# Antibody changes around a glutamate on methylenetetrahydrofolate reductase

A glutamate on one helix of the target, a bacterial methylenetetrahydrofolate reductase, faces a pair of arginines from the starting antibody Fv. Around it lie aspartates and a patch of nonpolar side chains. All structures and binding effects described here come from computation, and none is an experimental finding.

Target sequence: MGGVAIPERHIKKGDEHIRLFDKVDKGCSFFISQCVYSVNNTKDFLSDYYYTSIETDRDLVPIIFTLTPCGSLKTLQFMEWLGIDIPKWLNNDLKHSNDILSKSIDLCKNIAIEILDYSVTKNLPIGFNIESVAIRKEEIEASIELLKDIKGLMNR

Starting Fv: VH: QVQLVQSGAEVKKPGASVKVSCKASGYTFTKRLIHWVRQAPGQGLEWMGWIALKKDITNYTQMFQGRVTMTRDTSISTAYMEVSRLRSDDTAVYYCARRTPKSIKVRALSVWGKGTTVTVSS VL: QSALTQPPSASGSPGQSVTISCTGTSSEFRSSHYLSWYQQHPGKAPKLMIYEVSKRPSGVPDRFSGSKSGNTASLTVSGLQAEDEADYYCSSRGPGFGYVFGGGTKLTVL

The two are predicted to dock like this:
């Protein structure tokens, strides 16, 4: 049984880790996140998750982080309509770029590397999910290539 | 009924070390830390750190890093706190405390030891 | 790490109400789960009076109540009694998964 993790909610309330453990008590055995665009916010959440597991002597339940490349302004608008919280600097960079897909792919790889490096130091059970929210051929093909790159990072 | 039973008062000289014990008794869930809090005479409460009873993980405030060592013996549910290179301003009552493991949402320290008075004088 | 800010003293007559304030940073007060109040009589260990902003442990009279607005928490003691004369400490989350305490408020019953 899977649940949803929302690291961005942690910024405002500081309690997403408590919500996850509550859902584990109700039967969740893994979580899939909403789209992640902030490494620092995600690390803050992961830190709270780890140390609370120590404090309460609980096993860590796996979290699969969602990475979503964005290749157009239309895709960005759709992501905002879905309620995905896009940092202001990223919104600006995407709106003013002629090669926003390539930049978005590089960003997703960098996010994965940062989360993975942090997670290894604490043996956090994490994975990655690559989702394309658009039907554009270029975005789908880039998402497949990103998946291959992430699989390589996970196996190193 | 959960209790934390602390070792007795200590009188030490500057430069010495002191080791305080904190034994949990009564019904005990496996999901807890032991926190250490000190209080100098006439002063407020000062959080020092915590130790995980099950894992070998400690967390100290920066002020005490390098002078405090927290250990445990999980077979008897006992935590220890040792302060080395004692100074006169380490004179304080040292408390162990923990939260009640009723719910993960309850973060307050609800169970306290009675305290161990450590006096550092020449 | 910094202490939470409390007034050093407060006073009231028997039967009156007294409110003690506690101010922290936005990060210290972000999660309500960590905000608590402790009572300490001379020579005794602290006793938990309020947790999670406003909840009372079993055995704590309902004349003790807590609230929070923004980065300021309040403990209100109504129907003041002689035994309420004590030191009161707020606490919340500190850096590194520690706790931070306020400097304490000596409550005097006149």
């Amino acid at each position: 049984m899977g649940g949803v993790a929302i690291p961005e909610r942690h910024i405002k309330k500081g309690d997403e880790h408590i919500r996850l453990f509550d859902k584990v008590d109700k039967g969740c055995s893994f979580f899939i996140s909403q789209c992640v665009y902030s490494v620092n916010n995600t690390k803050d959440f992961l830190s709270d998750y780890y140390y609370t597991s120590i404090e309460t002597d609980r096993d860590l339940v796996p979290i699969i982080f969602t990475l979503t490349p964005c290749g157009s302004l239309k895709t960005l608008q759709f992501m905002e309509w879905l309620g995905i919280d896009i940092p202001k600097w990223l919104n600006n960079d995407l709106k003013h770029s002629n090669d926003i897909l390539s930049k978005s792919i590089d960003l997703c790889k960098n996010i994965a590397i940062e989360i993975l490096d942090y997670s290894v130091t604490k043996n956090l059970p994490i994975g990655f999910n690559i989702e394309s929210v658009a039907i554009r051929k270029e975005e789908i093909e880039a998402s497949i290539e990103l998946l291959k790159d992430i699989k390589g990072l996970m196996n190193r | 009924q959960v209790q934390l039973v602390q070792s007795g008062a200590e009188v030490k000289k500057p430069g010495a070390s002191v080791k305080v014990s904190c034994k949990a008794s009564g019904y005990t869930f496996t999901k807890r830390l032991i926190h250490w809090v000190r209080q100098a005479p006439g002063q407020g409460l000062e959080w020092m750190g915590w130790i995980a009873l099950k894992k070998d993980i400690t967390n100290y405030t920066q002020m005490f890093q390098g002078r405090v060592t927290m250990t445990r013996d999980t077979s008897i549910s006992t935590a220890y706190m040792e302060v080395s290179r004692l100074r006169s301003d380490d004179t304080a009552v040292y408390y162990c405390a923990r939260r009640t493991p009723k719910s993960i949402k309850v973060r307050a320290l609800s169970v306290w030891g009675k305290g161990t008075t450590v006096t550092v004088s020449s | 790490q910094s202490a939470l800010t409390q007034p050093p003293s407060a006073s009231g007559s028997p039967g009156q109400s007294v409110t003690i304030s506690c101010t922290g940073t936005s990060s210290e007060f972000r999660s309500s789960h960590y905000l608590s109040w402790y009572q300490q009589h001379p020579g005794k260990a602290p006793k938990l009076m309020i947790y999670e902003v406003s909840k009372r442990p079993s055995g704590v009279p309902d004349r003790f109540s807590g609230s929070k607005s923004g980065n300021t928490a309040s403990l209100t003691v109504s129907g003041l009694q002689a035994e309420d004369e004590a030191d009161y400490y707020c606490s919340s989350r500190g850096p590194g998964f520690g706790y931070v305490f306020g400097g304490g408020t000596k409550l005097t019953v006149l």

Numbering runs sequentially along each chain, and antibody residues are marked heavy or light. The glutamate is target Glu55, which forms salt bridges with heavy Arg99 and Arg107. Each candidate is built on and compared with the template, the best design so far.

## Heavy Arg32 to Trp, light Arg30 to Lys, light Arg93 to Glu

The first candidate changes three arginines. Heavy Arg32 in CDR-H1 has no steady target contact, light Arg30 in CDR-L1 rests against target Lys12, Lys13 and Gly14, and light Arg93 in CDR-L3 pairs with target Asp48.

The combination is predicted to be very harmful, and the template stays. No reliable pose emerges. A glutamate facing Asp48 could turn attraction into repulsion, but the other changes may also contribute.

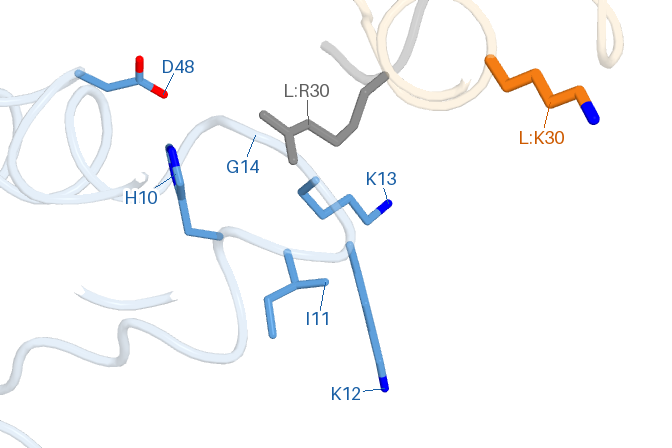
Light Arg30 to Lys, laid onto the earlier pose near target His10 to Gly14 and Asp48, with the old side chain gray, the new one orange and target residues blue. These views use one predicted model apiece and draw its polar contacts as dashes; some don't hold up in repeat predictions, and the text doesn't count them.

## Light Phe29 to Val

Light Phe29 in CDR-L1 makes no lasting contact with the target. Shrinking it to Val is predicted to be strongly deleterious, and the change is dropped. The complex cannot be placed with confidence. Interface contacts do not explain this, though the ring may support its own loop.

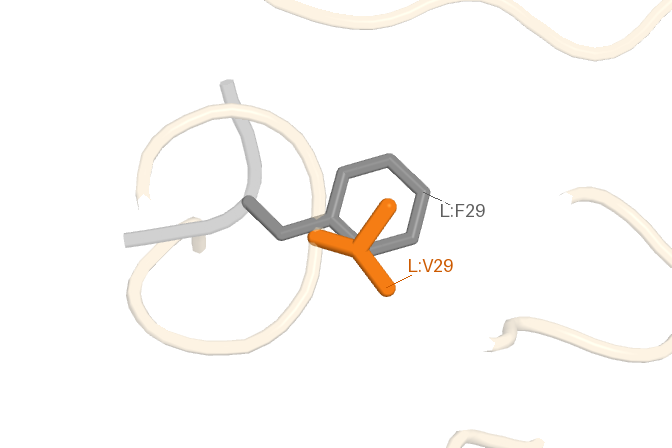
Light Phe29 to Val, laid onto the earlier pose, with no target residue close enough to draw.

## Heavy Leu33 to Phe

Heavy Leu33 in CDR-H1 lies against target Glu55. Phe in its place is predicted to be highly beneficial, and this candidate becomes the template.

The ring touches target Ile54 as well as Glu55, while heavy Trp50 lets go of Ile54. Heavy Arg32 gains a backbone-to-backbone hydrogen bond with Glu55, and heavy Lys105 reaches target Ile18. Light Arg30 trades its contact with target Lys12 for a hydrogen bond to the backbone of target His10. The broad, flat ring probably covers this stretch of helix better than Leu and helps seat the loop.

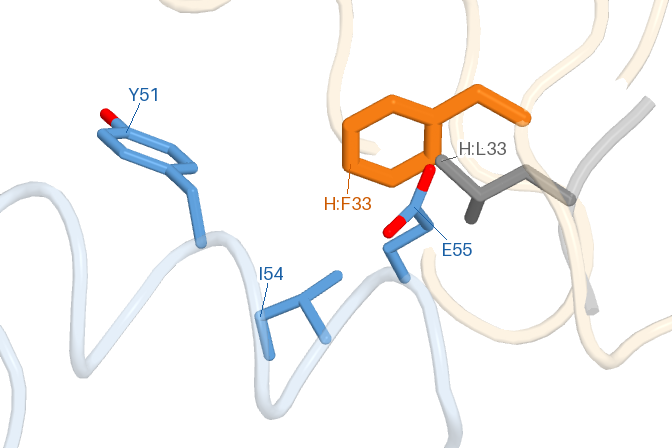
Heavy Leu33 to Phe beside target Tyr51, Ile54 and Glu55.

## Heavy Arg32 to Ser, Ile104 to Leu and Lys105 to Trp

Heavy Arg32 bonds to target Glu55 through its backbone. In CDR-H3, heavy Ile104 sits against target Ile18, Phe21, Thr52 and Thr56, and heavy Lys105 touches Ile18. Together the three changes are predicted to be helpful, and all enter the template.

Ser32 keeps the backbone bond, and Leu104 keeps the same neighbors. Trp105 spreads across target Asp15, Ile18 and Arg19 and hydrogen bonds to target Asp22. Light Arg30 regains target Lys12, and light Ser31 bonds to the backbone of target Lys13. An indole offers both a wide surface and a hydrogen bond donor, which plausibly suits this mixed patch, but its share of the gain is not isolated.

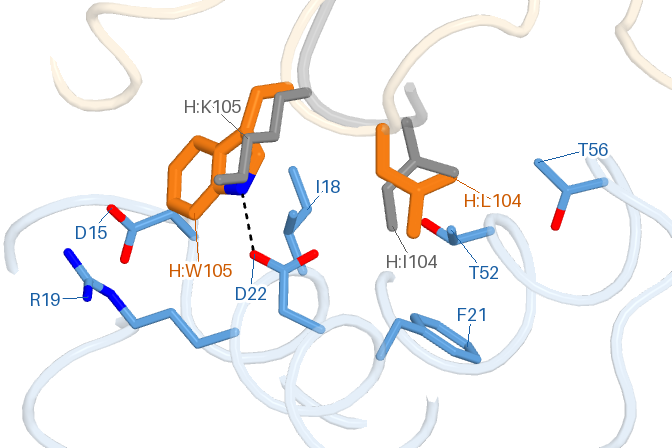
Heavy Ile104 to Leu and Lys105 to Trp among target Asp15, Ile18, Arg19, Phe21, Asp22, Thr52 and Thr56.

## Heavy Trp105 to Arg, heavy Arg107 to Tyr, light Gly96 to Arg

Heavy Trp105 covers the patch around target Ile18, heavy Arg107 pairs with target Glu55, and light Gly96 in CDR-L3 has no steady partner. This candidate is predicted to be harmful and is set aside.

Arg105 forms a salt bridge with target Asp22, Tyr107 leans on Ile18, and light Arg96 finds no partner. Heavy Lys54 and Ile57 lose their packing on target Asp57 and Ile54, respectively. The new ion pair may be too little return for giving up the indole surface and a bridge to Glu55.

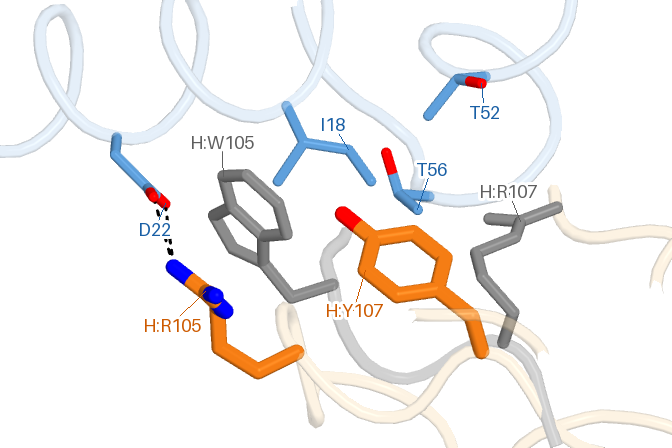
Heavy Trp105 to Arg and Arg107 to Tyr near target Ile18, Asp22, Thr52 and Thr56, with the old binder laid onto the new pose.

## Heavy Arg107 to Tyr, light Tyr34 to Arg, light Gly96 to Arg

Heavy Arg107, a partner of target Glu55, is changed along with light Tyr34 and Gly96, neither of which steadily touches the target. The predicted effect is deleterious, so the template is unchanged.

The pose shifts. Tyr107 hydrogen bonds to target His17 and Thr52, light Arg34 pairs with target Asp44 and Asp48, and light Arg96 meets target Tyr51. Meanwhile heavy Ser32 loses its backbone bond to Glu55, and heavy Leu104 leaves target Ile18. The new polar contacts apparently fail to make up for those displaced.

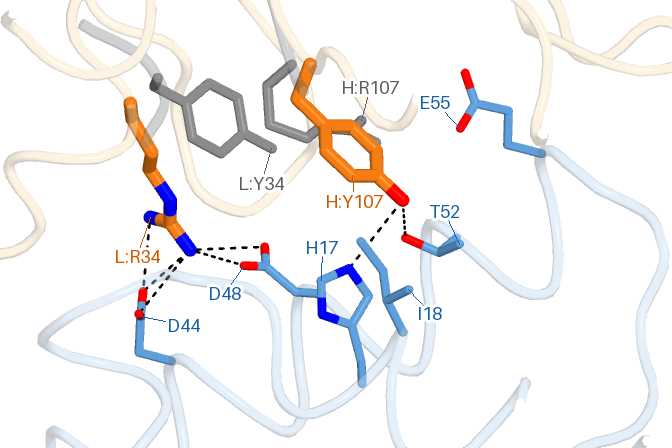
Heavy Arg107 to Tyr and light Tyr34 to Arg near target His17, Asp44, Asp48, Thr52 and Glu55, with the old binder laid onto the new pose.

## Heavy Pro101 to Thr

Heavy Pro101 lies in CDR-H3 without a steady target contact. Thr is predicted to be neutral, and the template keeps Pro. The new residue finds no partner either, and the loop seems not to depend on proline's rigidity here.

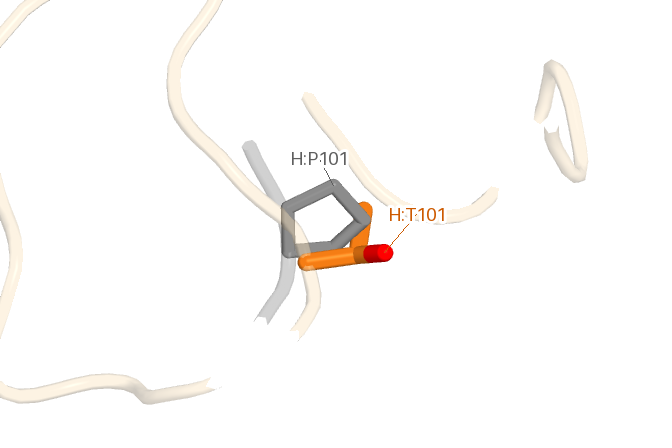
Heavy Pro101 to Thr, with no target residue near enough to show.

## Heavy Ser32 to His, light Arg30 to Trp, light Ser31 to Tyr

Heavy Ser32 holds the backbone bond to target Glu55. Light Arg30 bonds to the backbone of target His10, lies along Lys12 to Gly14 and pairs with Asp44, while light Ser31 bonds to the backbone of target Lys13.

The three rings together are predicted to be severely harmful and are not kept. There is no trustworthy pose to inspect. Trp cannot replace the salt bridge, and the added bulk may crowd these close backbone approaches.

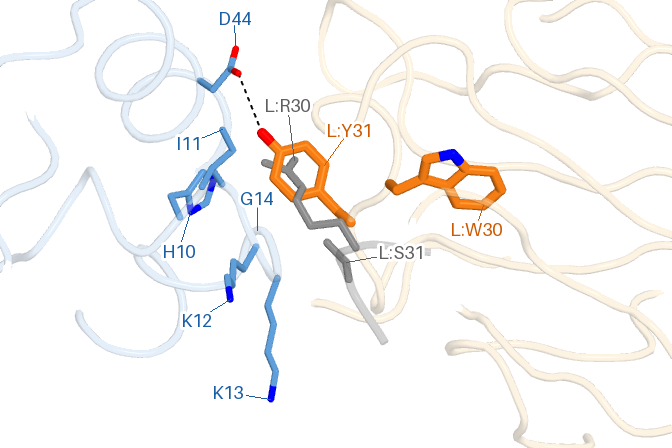
Light Arg30 to Trp and Ser31 to Tyr beside target His10 to Gly14 and Asp44.

## Heavy Lys55 to Ile, heavy Leu104 to Met, light Arg93 to Leu

Heavy Lys55 in CDR-H2 touches target Ile54, heavy Leu104 contacts target Ile18, Phe21, Thr52 and Thr56, and light Arg93 pairs with target Asp48. This set is predicted to be strongly deleterious, leaving the template in place.

Ile55 still touches Ile54. Met104 keeps Ile18 and Phe21 but exchanges the threonines for target Asp22 and Arg58. Light Leu93 has no steady contact, and light Arg30 slips from target His10 and Lys12. The lost salt bridge and the altered fit at heavy 104 are both plausible causes.

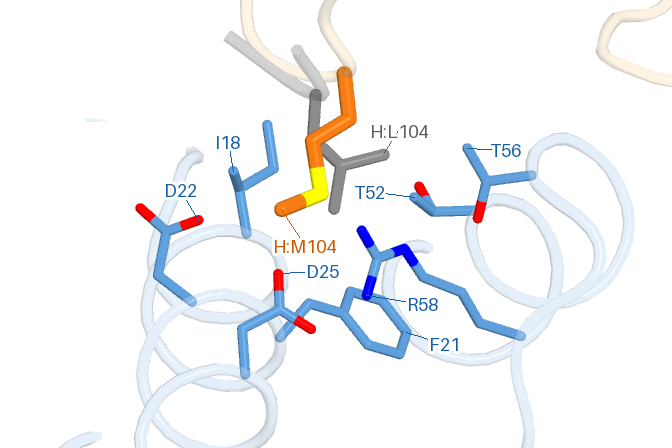
Heavy Leu104 to Met among target Ile18, Phe21, Asp22, Thr52, Thr56 and Arg58.

## Light Phe29 to Val on the updated template

Light Phe29 still has no steady target contact. Val is again predicted to be very harmful, and Phe stays.

Val29 does not engage the target, but neighboring light Arg30 loses its bond to target His10. Heavy Lys55 and Leu104 also lose target Ile54 and Thr52, respectively. This fits an indirect role for the ring in shaping CDR-L1.

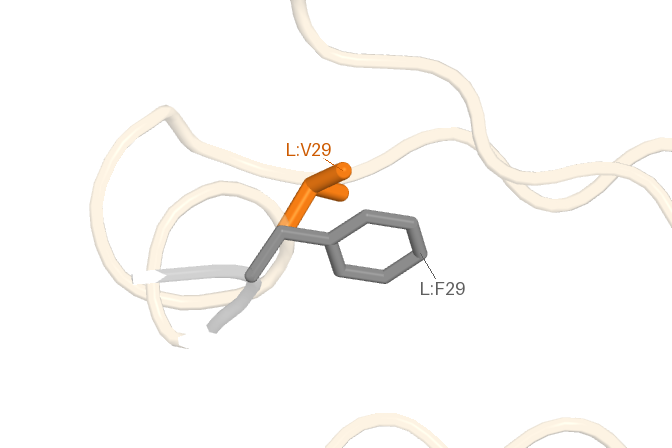
Light Phe29 to Val, with no target residue within drawing range.

## Heavy Asp56 to Gly

Heavy Asp56 in CDR-H2 has no regular partner on the target. Removing its side chain is predicted to be harmless, though no advance, so the template retains Asp.

Gly56 makes no contact either. The salt bridge from heavy Lys54 to target Asp57 disappears, as does some CDR-H3 packing on target Glu55 and Thr56, which suggests that these particular contacts have some slack.

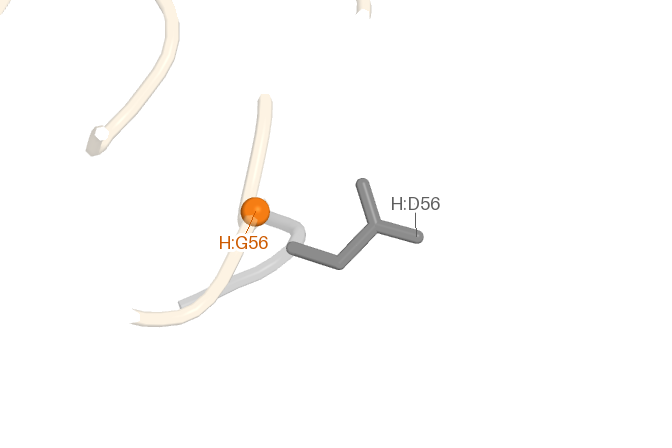
Heavy Asp56 to Gly, with no target residue close enough to appear.

## Heavy Ser32 to Val, Phe33 to Tyr and Lys55 to Asn

Heavy Ser32 bonds to the backbone of target Glu55, heavy Phe33 covers target Ile54 and Glu55, and heavy Lys55 touches Ile54. The changes are jointly predicted to be harmful, and none is carried forward.

Val32 only grazes Glu55, and Asn55 only grazes Ile54. Tyr33 stays on Glu55 and bonds to the backbone of target Tyr51, but leaves Ile54. Poorer cover of that isoleucine and the missing bond at heavy 32 probably outweigh the new hydrogen bond.

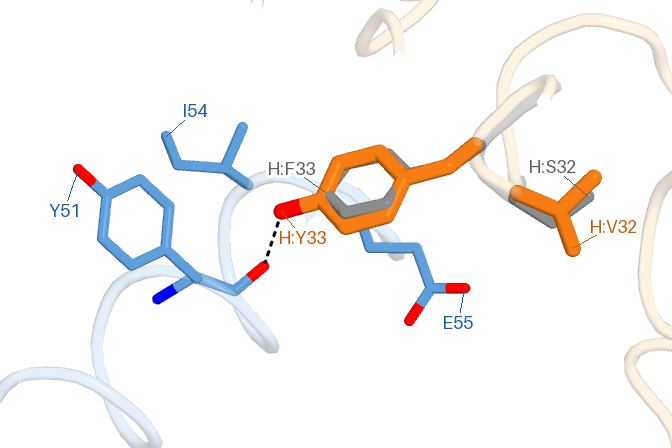
Heavy Phe33 to Tyr and Ser32 to Val near target Tyr51, Ile54 and Glu55.

## Heavy Phe33 to Gly

Here only heavy Phe33, the ring over target Ile54 and Glu55, is changed. Gly is predicted to be highly deleterious, and the template keeps Phe.

The Gly33 backbone hydrogen bonds to Glu55, and heavy Trp50 now touches that glutamate. Heavy Ser32 loses its backbone bond, and light Arg30 loses its bridge to target Asp44. Backbone bonding seems a poor substitute for the ring's packing.

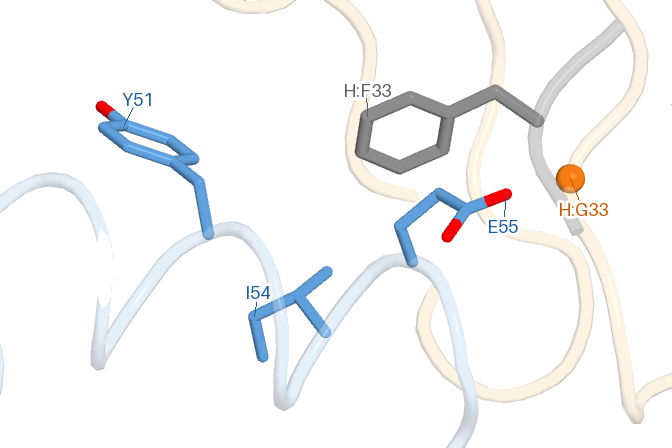
Heavy Phe33 to Gly beside target Tyr51, Ile54 and Glu55.

## Heavy Thr30 to Lys

Heavy Thr30 in CDR-H1 just brushes target Glu55 and Asp57. Lys is predicted to be neutral and is not adopted. Despite the nearby acids, it makes no steady contact, perhaps because it points into solvent.

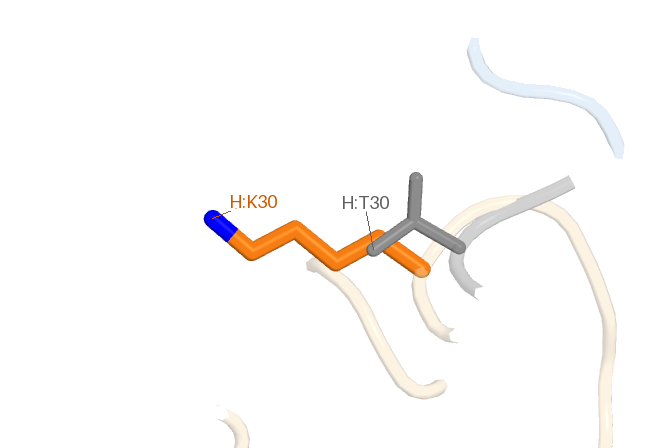
Heavy Thr30 to Lys, with no target residue near enough to draw.

## Heavy Thr30 to Ser

Heavy Thr30, at the fringe of target Glu55 and Asp57, now loses a methyl group. The change is predicted to be harmless without being helpful, so Thr remains. Ser30 brushes the same residues, while heavy Arg99 loses its packing against Glu55. This edge position appears to contribute little.

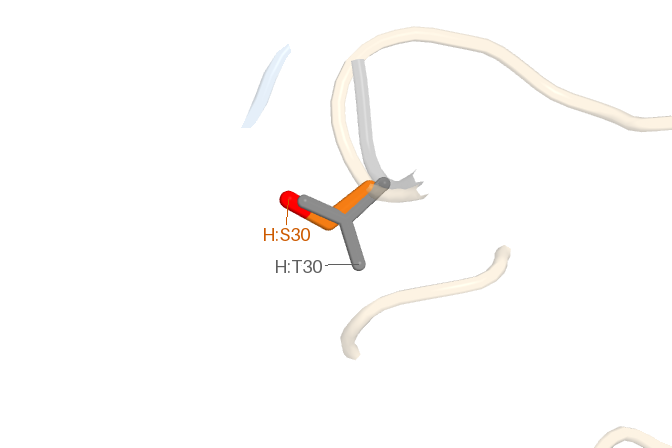
Heavy Thr30 to Ser, with no target residue close enough to show.

## Heavy Leu104 to Tyr, Trp105 to Tyr and Arg107 to Gly

Heavy Leu104 and Trp105 cover the target surface around Ile18, Phe21 and Asp22, and heavy Arg107 pairs with target Glu55. Changing all three is predicted to be severely deleterious, and the template stands.

Tyr104 has no steady contact, Tyr105 scarcely reaches Asp22, and Gly107 scarcely reaches Glu55. Tyr may be too large for the space at heavy 104, but so much of the CDR-H3 interface goes at once that the causes cannot be separated.

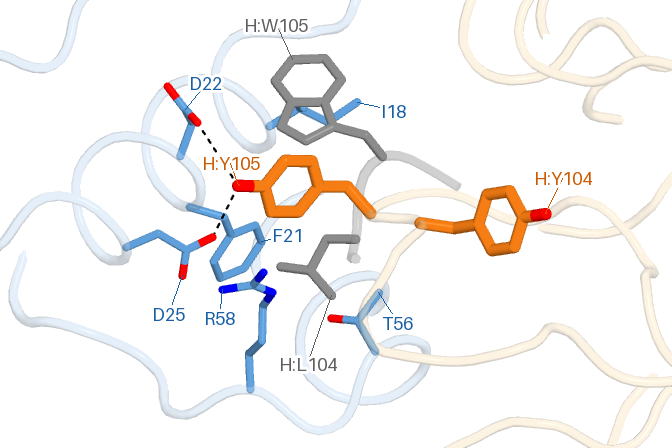
Heavy Trp105 to Tyr and Leu104 to Tyr near target Ile18, Phe21, Asp22, Thr56 and Arg58, with the old binder laid onto the new pose.

## The resulting design

The best design carries heavy Arg32 to Ser, Leu33 to Phe, Ile104 to Leu and Lys105 to Trp, with the light chain unchanged. It is predicted to be a large improvement on the start, and its modelled interface is moderately confident.

Final Fv: VH: QVQLVQSGAEVKKPGASVKVSCKASGYTFTKSFIHWVRQAPGQGLEWMGWIALKKDITNYTQMFQGRVTMTRDTSISTAYMEVSRLRSDDTAVYYCARRTPKSLWVRALSVWGKGTTVTVSS VL: QSALTQPPSASGSPGQSVTISCTGTSSEFRSSHYLSWYQQHPGKAPKLMIYEVSKRPSGVPDRFSGSKSGNTASLTVSGLQAEDEADYYCSSRGPGFGYVFGGGTKLTVL

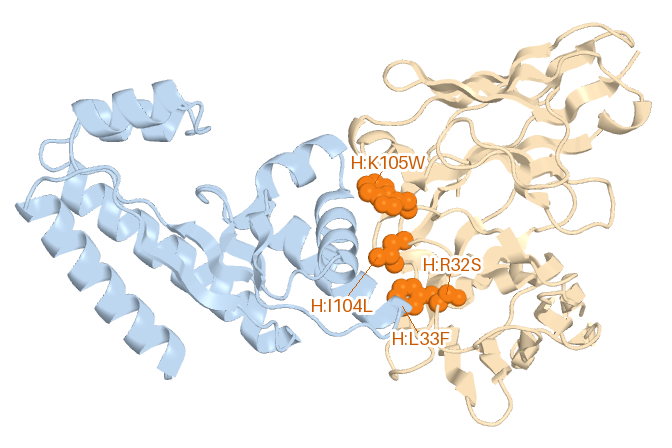
The whole final complex, with the target pale blue, the binder pale orange and side chains that differ from the start as orange spheres.

## What this target wants from a binder

The predictions favor Phe at heavy 33, covering target Ile54 and Glu55, with the backbone of heavy 32 close enough to bond to Glu55. They also favor a branched aliphatic residue at heavy 104, among target Ile18, Phe21, Thr52 and Thr56, and Trp at heavy 105, reaching target Asp22. The evidence for those two positions comes only from combined changes.

Around this packing, the favored design places arginines against target acids: heavy 99 and 107 at Glu55, light 93 at Asp48 and light 30 at Asp44. Every candidate that replaces heavy Arg107, light Arg93 or light Arg30 is predicted to be harmful, though always alongside other changes. Heavy 30, 56 and 101 tolerate the substitutions tried.

The predictions argue against removing the ring at heavy 33, loading heavy 32 and light 30 and 31 with rings together, or giving up established packing for new polar contacts. They also favor keeping light Phe29, which matters without steadily touching the target.